Researcher: The target is bacterial 6-carboxy-5,6,7,8-tetrahydropterin synthase.

Target sequence: MRIYKEFKFDAAHRLTQVDEGHKCGNLHGHTFVLEVHLEGDVDPSRGWILDFNVLCDAVNPIMDQLDHSVLNDMEGIGNPTSENLSVWFWDKLKPQLPQLAQIVIKESPTSGCIYCGD

Starting nanobody, numbered sequentially rather than by an antibody scheme: QVKLEESGGGLVQAGGSLRLSCAASGSISNIYIMGWFRQAPGKEREFVADIYTIHGFTYYADSVKGRFTIYRDNYKNTVYLQMNSLKPEDTAVYYCNALDIIRTQHYWGQGTQVTVSS

Here is the predicted structure of the unmutated complex.
Amino acid sequence: MRIYKEFKFDAAHRLTQVDEGHKCGNLHGHTFVLEVHLEGDVDPSRGWILDFNVLCDAVNPIMDQLDHSVLNDMEGIGNPTSENLSVWFWDKLKPQLPQLAQIVIKESPTSGCIYCGD
Amino acid sequence: QVKLEESGGGLVQAGGSLRLSCAASGSISNIYIMGWFRQAPGKEREFVADIYTIHGFTYYADSVKGRFTIYRDNYKNTVYLQMNSLKPEDTAVYYCNALDIIRTQHYWGQGTQVTVSS
């Protein structure tokens, strides 16, 4: 069985091949949507796969760090594409959430990156 | 496998305190959650408290919030339940529980009796 939660943060990033002529240069701001998917069996003693509060307590400190940030300035992200963000979130979350099955990063309502840990 | 050995139960007057201990041994590296459950005569086993081994987050049943505290030692192999302001309704057999959430494998101690006299 799988559970998931959406998280939102507002951040900016620079595109590496953007034409000049904009007053902010190459900087682009987005509302990013993160989906965190956990997979496992329902624990019959507790009645859940994992308490959503545990999921939130693991993810929210990371959201607070990223919200209203410039992603290019964050350690370990590299070029802040949806693909690199997805891997970065996985590497941050998998040690805390061993049931982590999938990360989704969306920069728009109609497109995103899905990462399932290699 | 994992073995759990409880200690610290006994008879105490209402308003008193006890500390339960649960020593874990064996293949404990995959244990994600350790916690306490209790069972009073004629009742189902009920959740008391959890501690998550990686991030140290703690969660409590409403009936014990503010009176009980779960914590781990520095060696990560012993979990304690400090029980303060004990009431007669806390009388039960207390069971240590350890959970490998990837394998959905529960481990239980033998139980330790807590009796609170009025």

Modeller: Every structure and binding outcome here is a computed prediction, not a measurement.

Researcher: In the binder's CDR2, Phe57 packs on target Asp57, while Tyr59 hydrogen-bonds to that aspartate and touches target Val54. In CDR3, Ile101 meets target Gln99. Is the F57G/Y59D/I101T mutant a weaker or stronger partner?

Modeller: Weaker, the prediction says, with no reliable pose. Losing the rings and placing a negative charge near target Asp57 could both hurt, but the changes can't be separated.

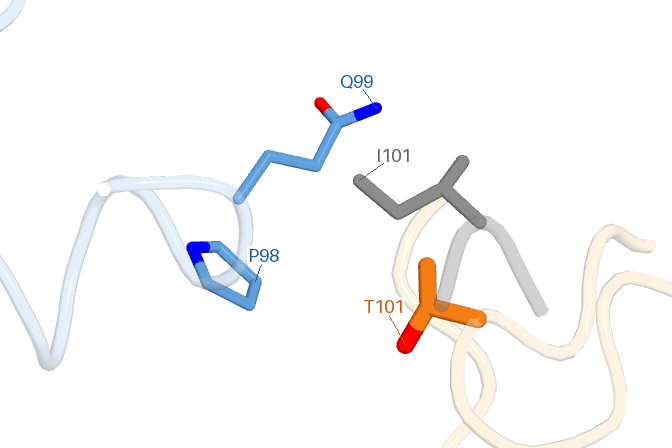
I101T overlaid on the starting pose beside target Pro98 and Gln99, with the old side chain gray, the new orange and target residues blue. Only one of the repeated predictions is pictured each time, with dashes for its possible hydrogen bonds; the text goes by what most predictions agree on, which may be fewer bonds.

Researcher: Binder His106, in CDR3, hydrogen-bonds to target Asp43. Tell me what H106N does to affinity.

Modeller: Raises it greatly in the model, so this becomes the template. Asn106 hydrogen-bonds to both Asp43 and Ser45 of the target, and binder Leu99 and Thr104 now pack on Asp43. The compact amide probably fits this polar loop more closely.

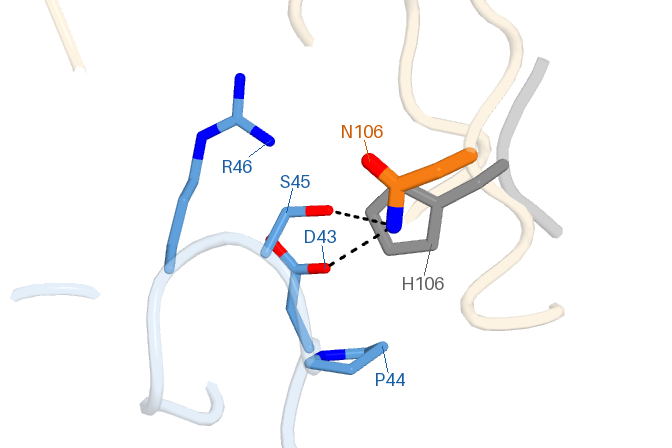
H106N beside target Asp43, Pro44, Ser45 and Arg46.

Researcher: Binder Asp50, in CDR2, forms a salt bridge with target Arg46. What's D50I likely to do to binding?

Modeller: Likely diminish it severely, and no dependable pose emerges. Isoleucine presumably leaves the arginine's charge without a partner.

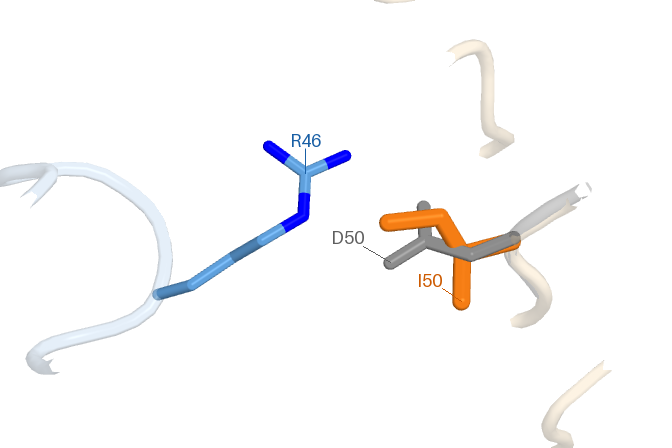
D50I overlaid on the template's pose beside target Arg46.

Researcher: Binder Tyr32, in CDR1, hydrogen-bonds to target Gln96's backbone and rests against Gln96 and Pro98. Phe57 and Tyr59 still meet target Asp57. Is Y32L/F57H/Y59S weaker or stronger?

Modeller: Predicted weaker. His57 hydrogen-bonds to target Asp57 and reaches Asn53 and Val54, but Leu32 keeps only Pro98, and Ser59 makes no lasting contact. The lost tyrosine interactions may outweigh the histidine's gains.

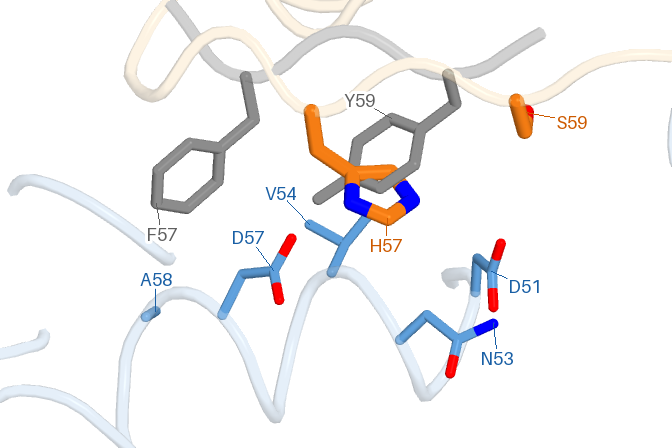
F57H/Y59S near target Asp51, Asn53, Val54, Asp57 and Ala58.

Researcher: Tell me what Y59M alone does to affinity, given binder Tyr59's hold on target Val54 and Asp57.

Modeller: Lowers it, as modelled. Met59 lies against target Asp51 instead. Binder Ile33 picks up target Trp48, and Phe57 picks up Asn53 and Val54, but that apparently can't replace a ring that both packs and donates a hydrogen bond.

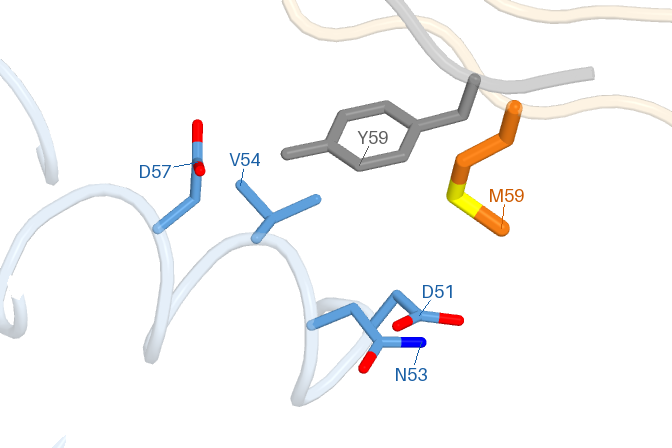
Y59M near target Asp51, Asn53, Val54 and Asp57.

Researcher: Binder Asn30, in CDR1, has no stable contact, while Ile101 and Ile102 in CDR3 touch target Gln99 and Pro98, respectively. What's N30D/I101V/I102L likely to do?

Modeller: Likely enhance binding, making this the template. Asp30 stays unengaged, Val101 keeps Gln99, and Leu102 spans Pro98 and Gln99, though binder Thr104 leaves target Asp43. The reshaped hydrophobic pair may fit better, but no single change can take the credit.

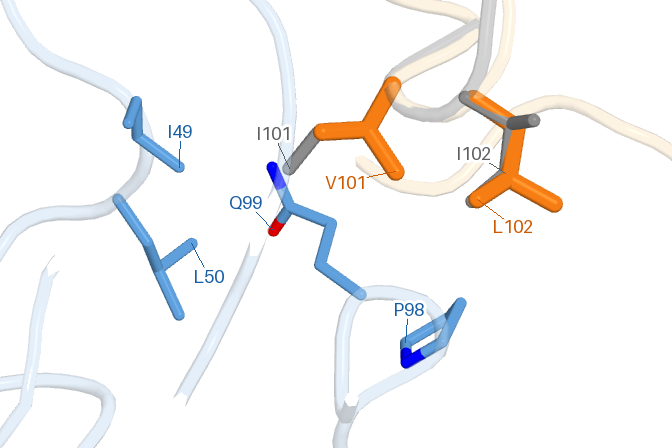
I101V/I102L near target Ile49, Leu50, Pro98 and Gln99.

Researcher: Binder Tyr32 holds target Gln96 and Pro98, Tyr52 in CDR2 covers target Leu50 and Val54, and Leu102 lies on Pro98 and Gln99. Is Y32A/Y52R/L102E a weaker or stronger partner?

Modeller: Much weaker, by prediction, with no credible pose. Removing a ring and putting charges against largely nonpolar surfaces could each contribute.

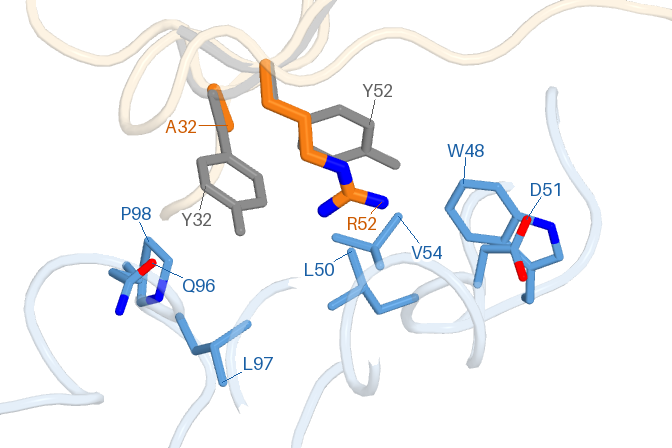
Y52R and Y32A overlaid on the template's pose near target Leu50, Val54, Gln96 and Pro98.

Researcher: Binder His55, in CDR2, leans on target Gln96. Tell me what H55L does to affinity.

Modeller: Raises the predicted affinity, and the template takes it on. Leu55 still touches Gln96, while binder Tyr52 loses target Leu50 and binder Ile54 loses target Pro95. Those contacts don't explain the gain; leucine may simply be easier to bury.

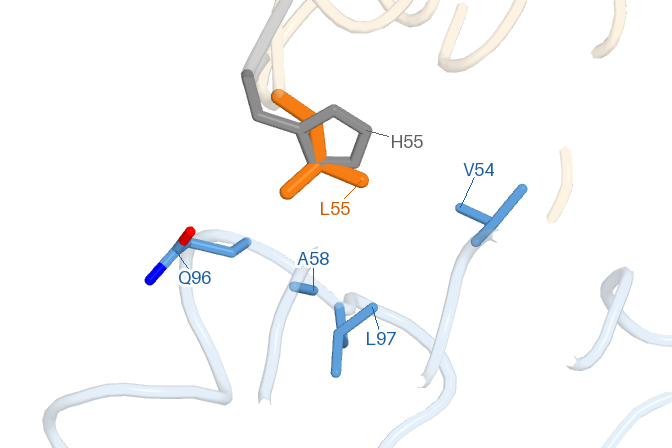
H55L near target Val54, Ala58, Gln96 and Leu97.

Researcher: Binder Phe57 now rests on target Asp57 and Ala58. Arg103 and Gln105, in CDR3, make no persistent contact. What's F57L/R103K/Q105R likely to do to binding?

Modeller: Likely nothing much, so the template stays. Leu57 keeps target Asp57, and binder Leu55 picks up Ala58, perhaps compensating for the smaller side chain. Lys103 and Arg105 remain unengaged.

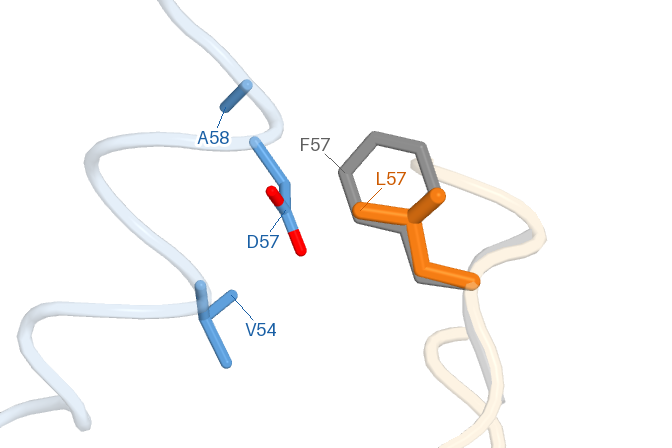
F57L near target Val54, Asp57 and Ala58.

Researcher: Binder Ile28, in CDR1, also lacks a steady contact. Pair it with those idle CDR3 positions: is I28T/R103K/Q105R weaker or stronger?

Modeller: Neither, the model suggests. None of the new side chains engages the target, which probably explains the indifference.

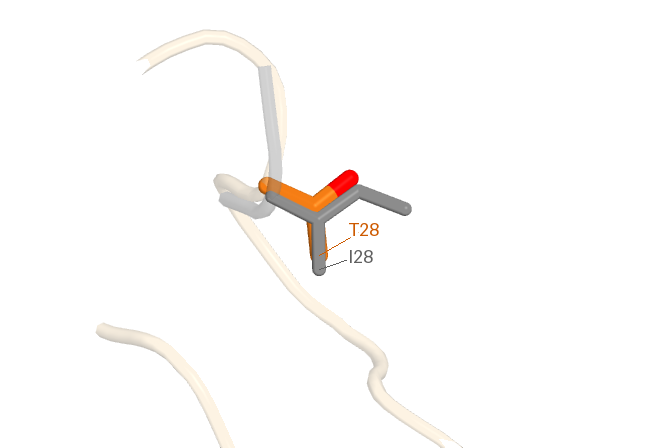
I28T, with no target residue close enough to draw.

Researcher: Tell me what Q105R alone does to affinity, with binder Gln105 holding nothing on the target.

Modeller: Leaves the computed affinity about unchanged. Arg105 finds no partner either, so the added charge seems to go unused.

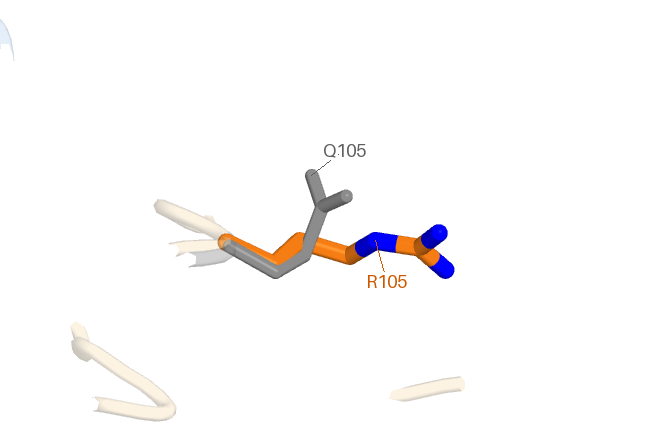
Q105R, with no target residue within drawing range.

Researcher: What's F57L by itself likely to do, replacing the binder's ring on target Asp57 and Ala58?

Modeller: Likely very little to binding. Again Leu57 touches target Asp57 and binder Leu55 takes over Ala58. Packing here apparently doesn't require an aromatic ring.

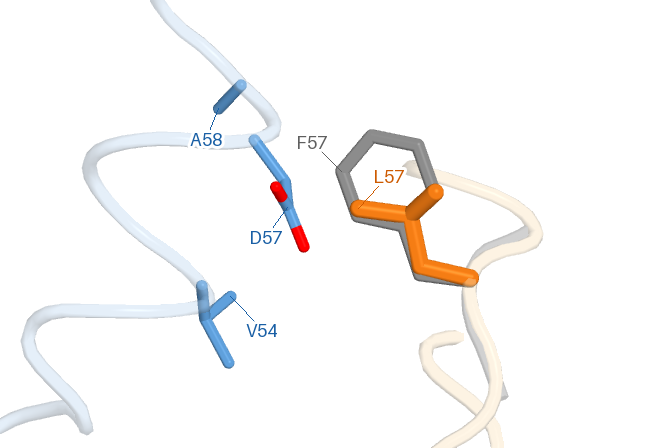
F57L beside target Val54, Asp57 and Ala58.

Researcher: Binder Asn97, in CDR3, hydrogen-bonds to target Arg46. Is the N97Y mutant a weaker or stronger partner?

Modeller: Far weaker in the prediction, and no trustworthy pose forms. Tyrosine's bulk probably crowds the arginine where the short amide fits.

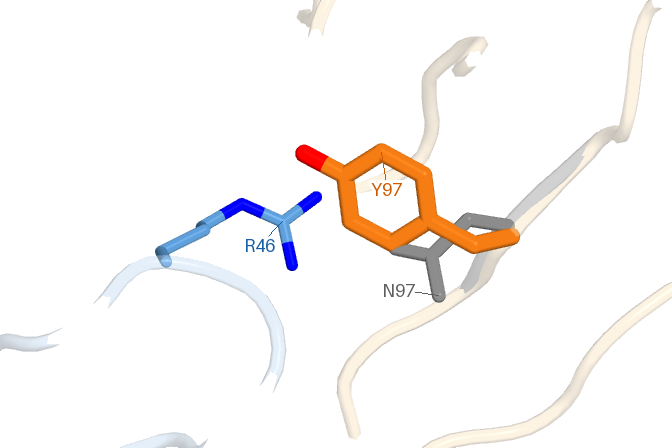
N97Y overlaid on the template's pose beside target Arg46.

Researcher: Binder Arg103 has no regular partner on the target. Tell me what R103K alone does to affinity.

Modeller: Leaves it much the same, as predicted. Lys103 keeps the charge and is equally unengaged, so the target probably senses little difference.

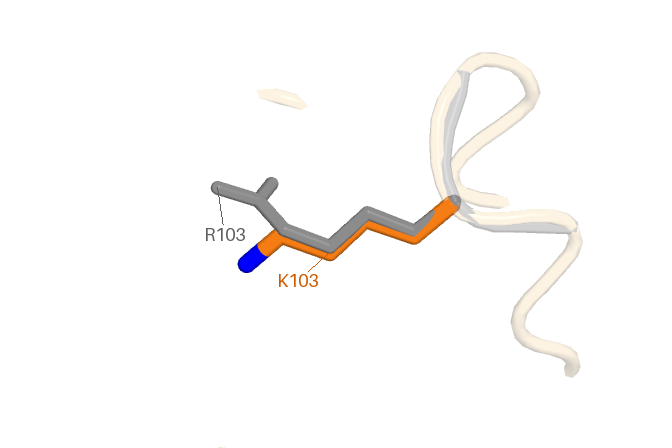
R103K, with no target residue near enough to show.

Researcher: Binder Tyr32 still bonds to target Gln96's backbone and packs against Pro98. What's Y32V likely to do to binding?

Modeller: Likely diminish it. Val32 only grazes Pro98 and cannot make the hydrogen bond. Binder Tyr52, Ile54 and Thor104 gain contact with target Leu50, Gln96 and Asp43, respectively, but seemingly don't make up for tyrosine's reach and hydroxyl.

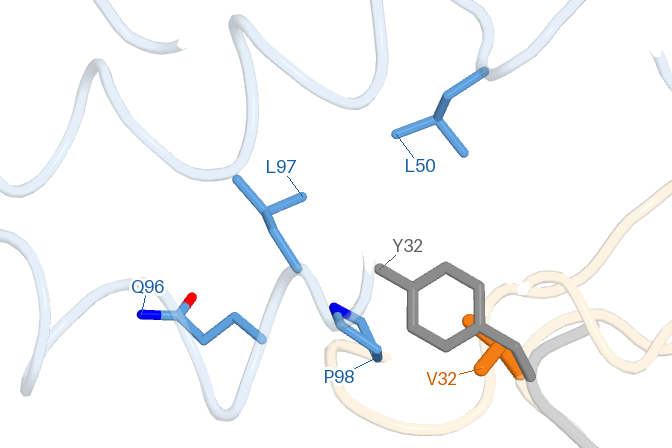
Y32V near target Leu50, Gln96, Leu97 and Pro98.

Researcher: Binder Asp50 pairs with target Arg46, Ile54 in CDR2 brushes target Pro95, Gln96 and Pro98, and Leu99 in CDR3 touches target Asp43. Is D50S/I54M/L99I weaker or stronger?

Modeller: Predicted far weaker, without a convincing pose. Given D50I, the missing salt bridge is the leading suspect, though the other changes may contribute.

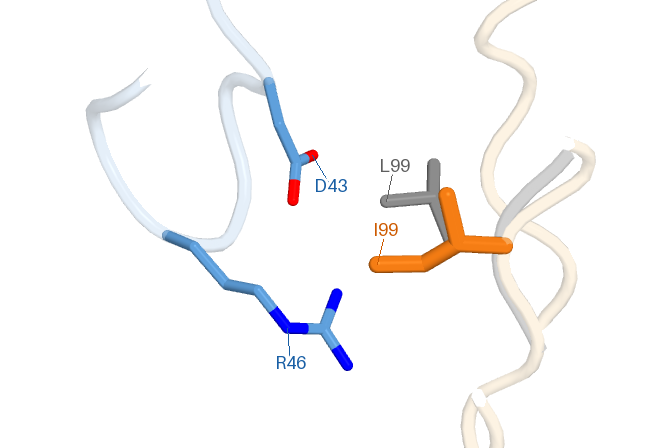
L99I overlaid on the template's pose near target Asp43 and Arg46.

Researcher: Binder Tyr32 holds target Gln96 and Pro98, Phe57 covers target Asp57 and Ala58, and Thr104 in CDR3 meets target Asp41. Tell me what Y32F/F57Y/T104I does to affinity.

Modeller: Lowers it sharply in the model. Phe32 keeps Pro98 but loses the backbone hydrogen bond. Tyr57 bonds to target Asp57's backbone but leaves Ala58, and Ile104 stays on Asp41. Binder Tyr52 regains target Leu50, while Ile33 loses target Trp48. The missing hydroxyl and a greasy side chain beside aspartate may both cost, though the contacts don't fully explain so large a drop.

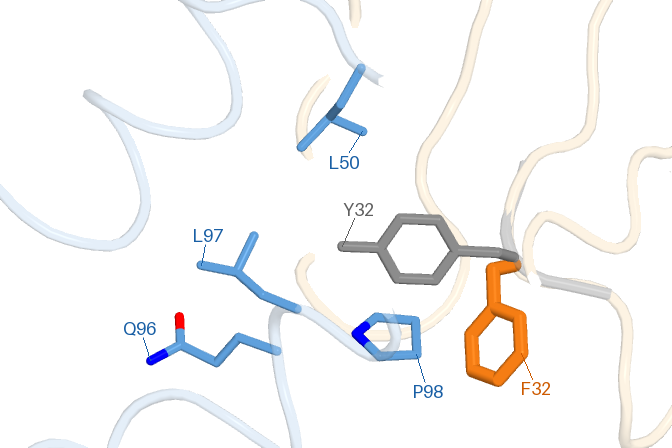
Y32F near target Leu50, Gln96, Leu97 and Pro98.

Researcher: Binder Tyr52 and Tyr59 pack on target Val54, Tyr59 also bonds to target Asp57, and Leu55 touches target Gln96. What's Y52S/L55F/Y59D likely to do to binding?

Modeller: Likely diminish it drastically, with no well-defined pose. Uncovering Val54 and setting aspartate against aspartate are plausible causes, but Phe55's part is unknown.

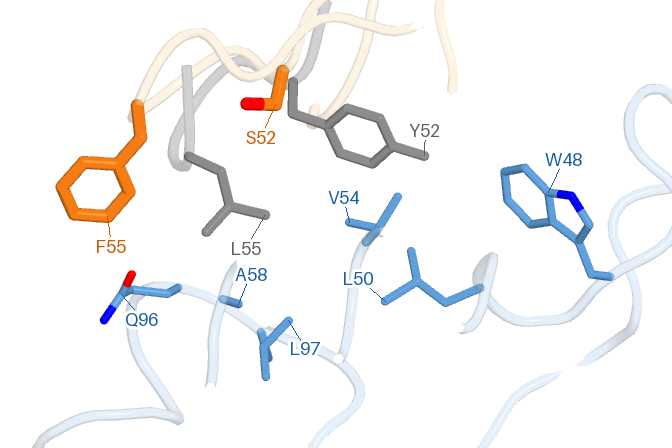
L55F and Y52S overlaid on the template's pose near target Leu50, Val54, Ala58 and Gln96.

Researcher: Which design comes out best overall?

Modeller: The template carrying N30D/H55L/I101V/I102L/H106N. It is predicted to bind far better than the start, with a confidently modelled interface.

Its sequence: QVKLEESGGGLVQAGGSLRLSCAASGSISDIYIMGWFRQAPGKEREFVADIYTILGFTYYADSVKGRFTIYRDNYKNTVYLQMNSLKPEDTAVYYCNALDVLRTQNYWGQGTQVTVSS

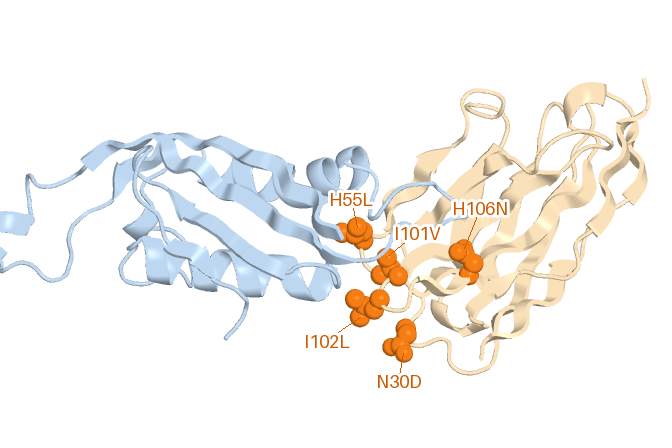
The final complex, with the target pale blue, the binder pale orange and side chains that differ from the start as orange spheres.

Researcher: What does this target want from a binder?

Modeller: The predictions favor short polar partners for the target loop from Asp43 to Arg46: binder Asp50 and Asn97 for Arg46, and Asn106 for Asp43 and Ser45, with framework Phe37 and Trp108 packing alongside. They favor tyrosines that both pack and hydrogen-bond, at binder position 32 for target Gln96 and Pro98, and at 59 for target Val54 and Asp57.

Nonpolar packing completes the modelled interface: binder Tyr52 on target Val54, Leu55 on Gln96, phenylalanine or leucine at 57 on Asp57, and Val101 and Leu102 along Pro98 and Gln99. Binder positions 28, 103 and 105 tolerate the changes tried.

The predictions argue against removing the binder's charge at 50, adding bulk at 97, or replacing Tyr32 or Tyr59. Less certainly, since those changes come in groups, they also disfavor charges at binder positions 52 and 102.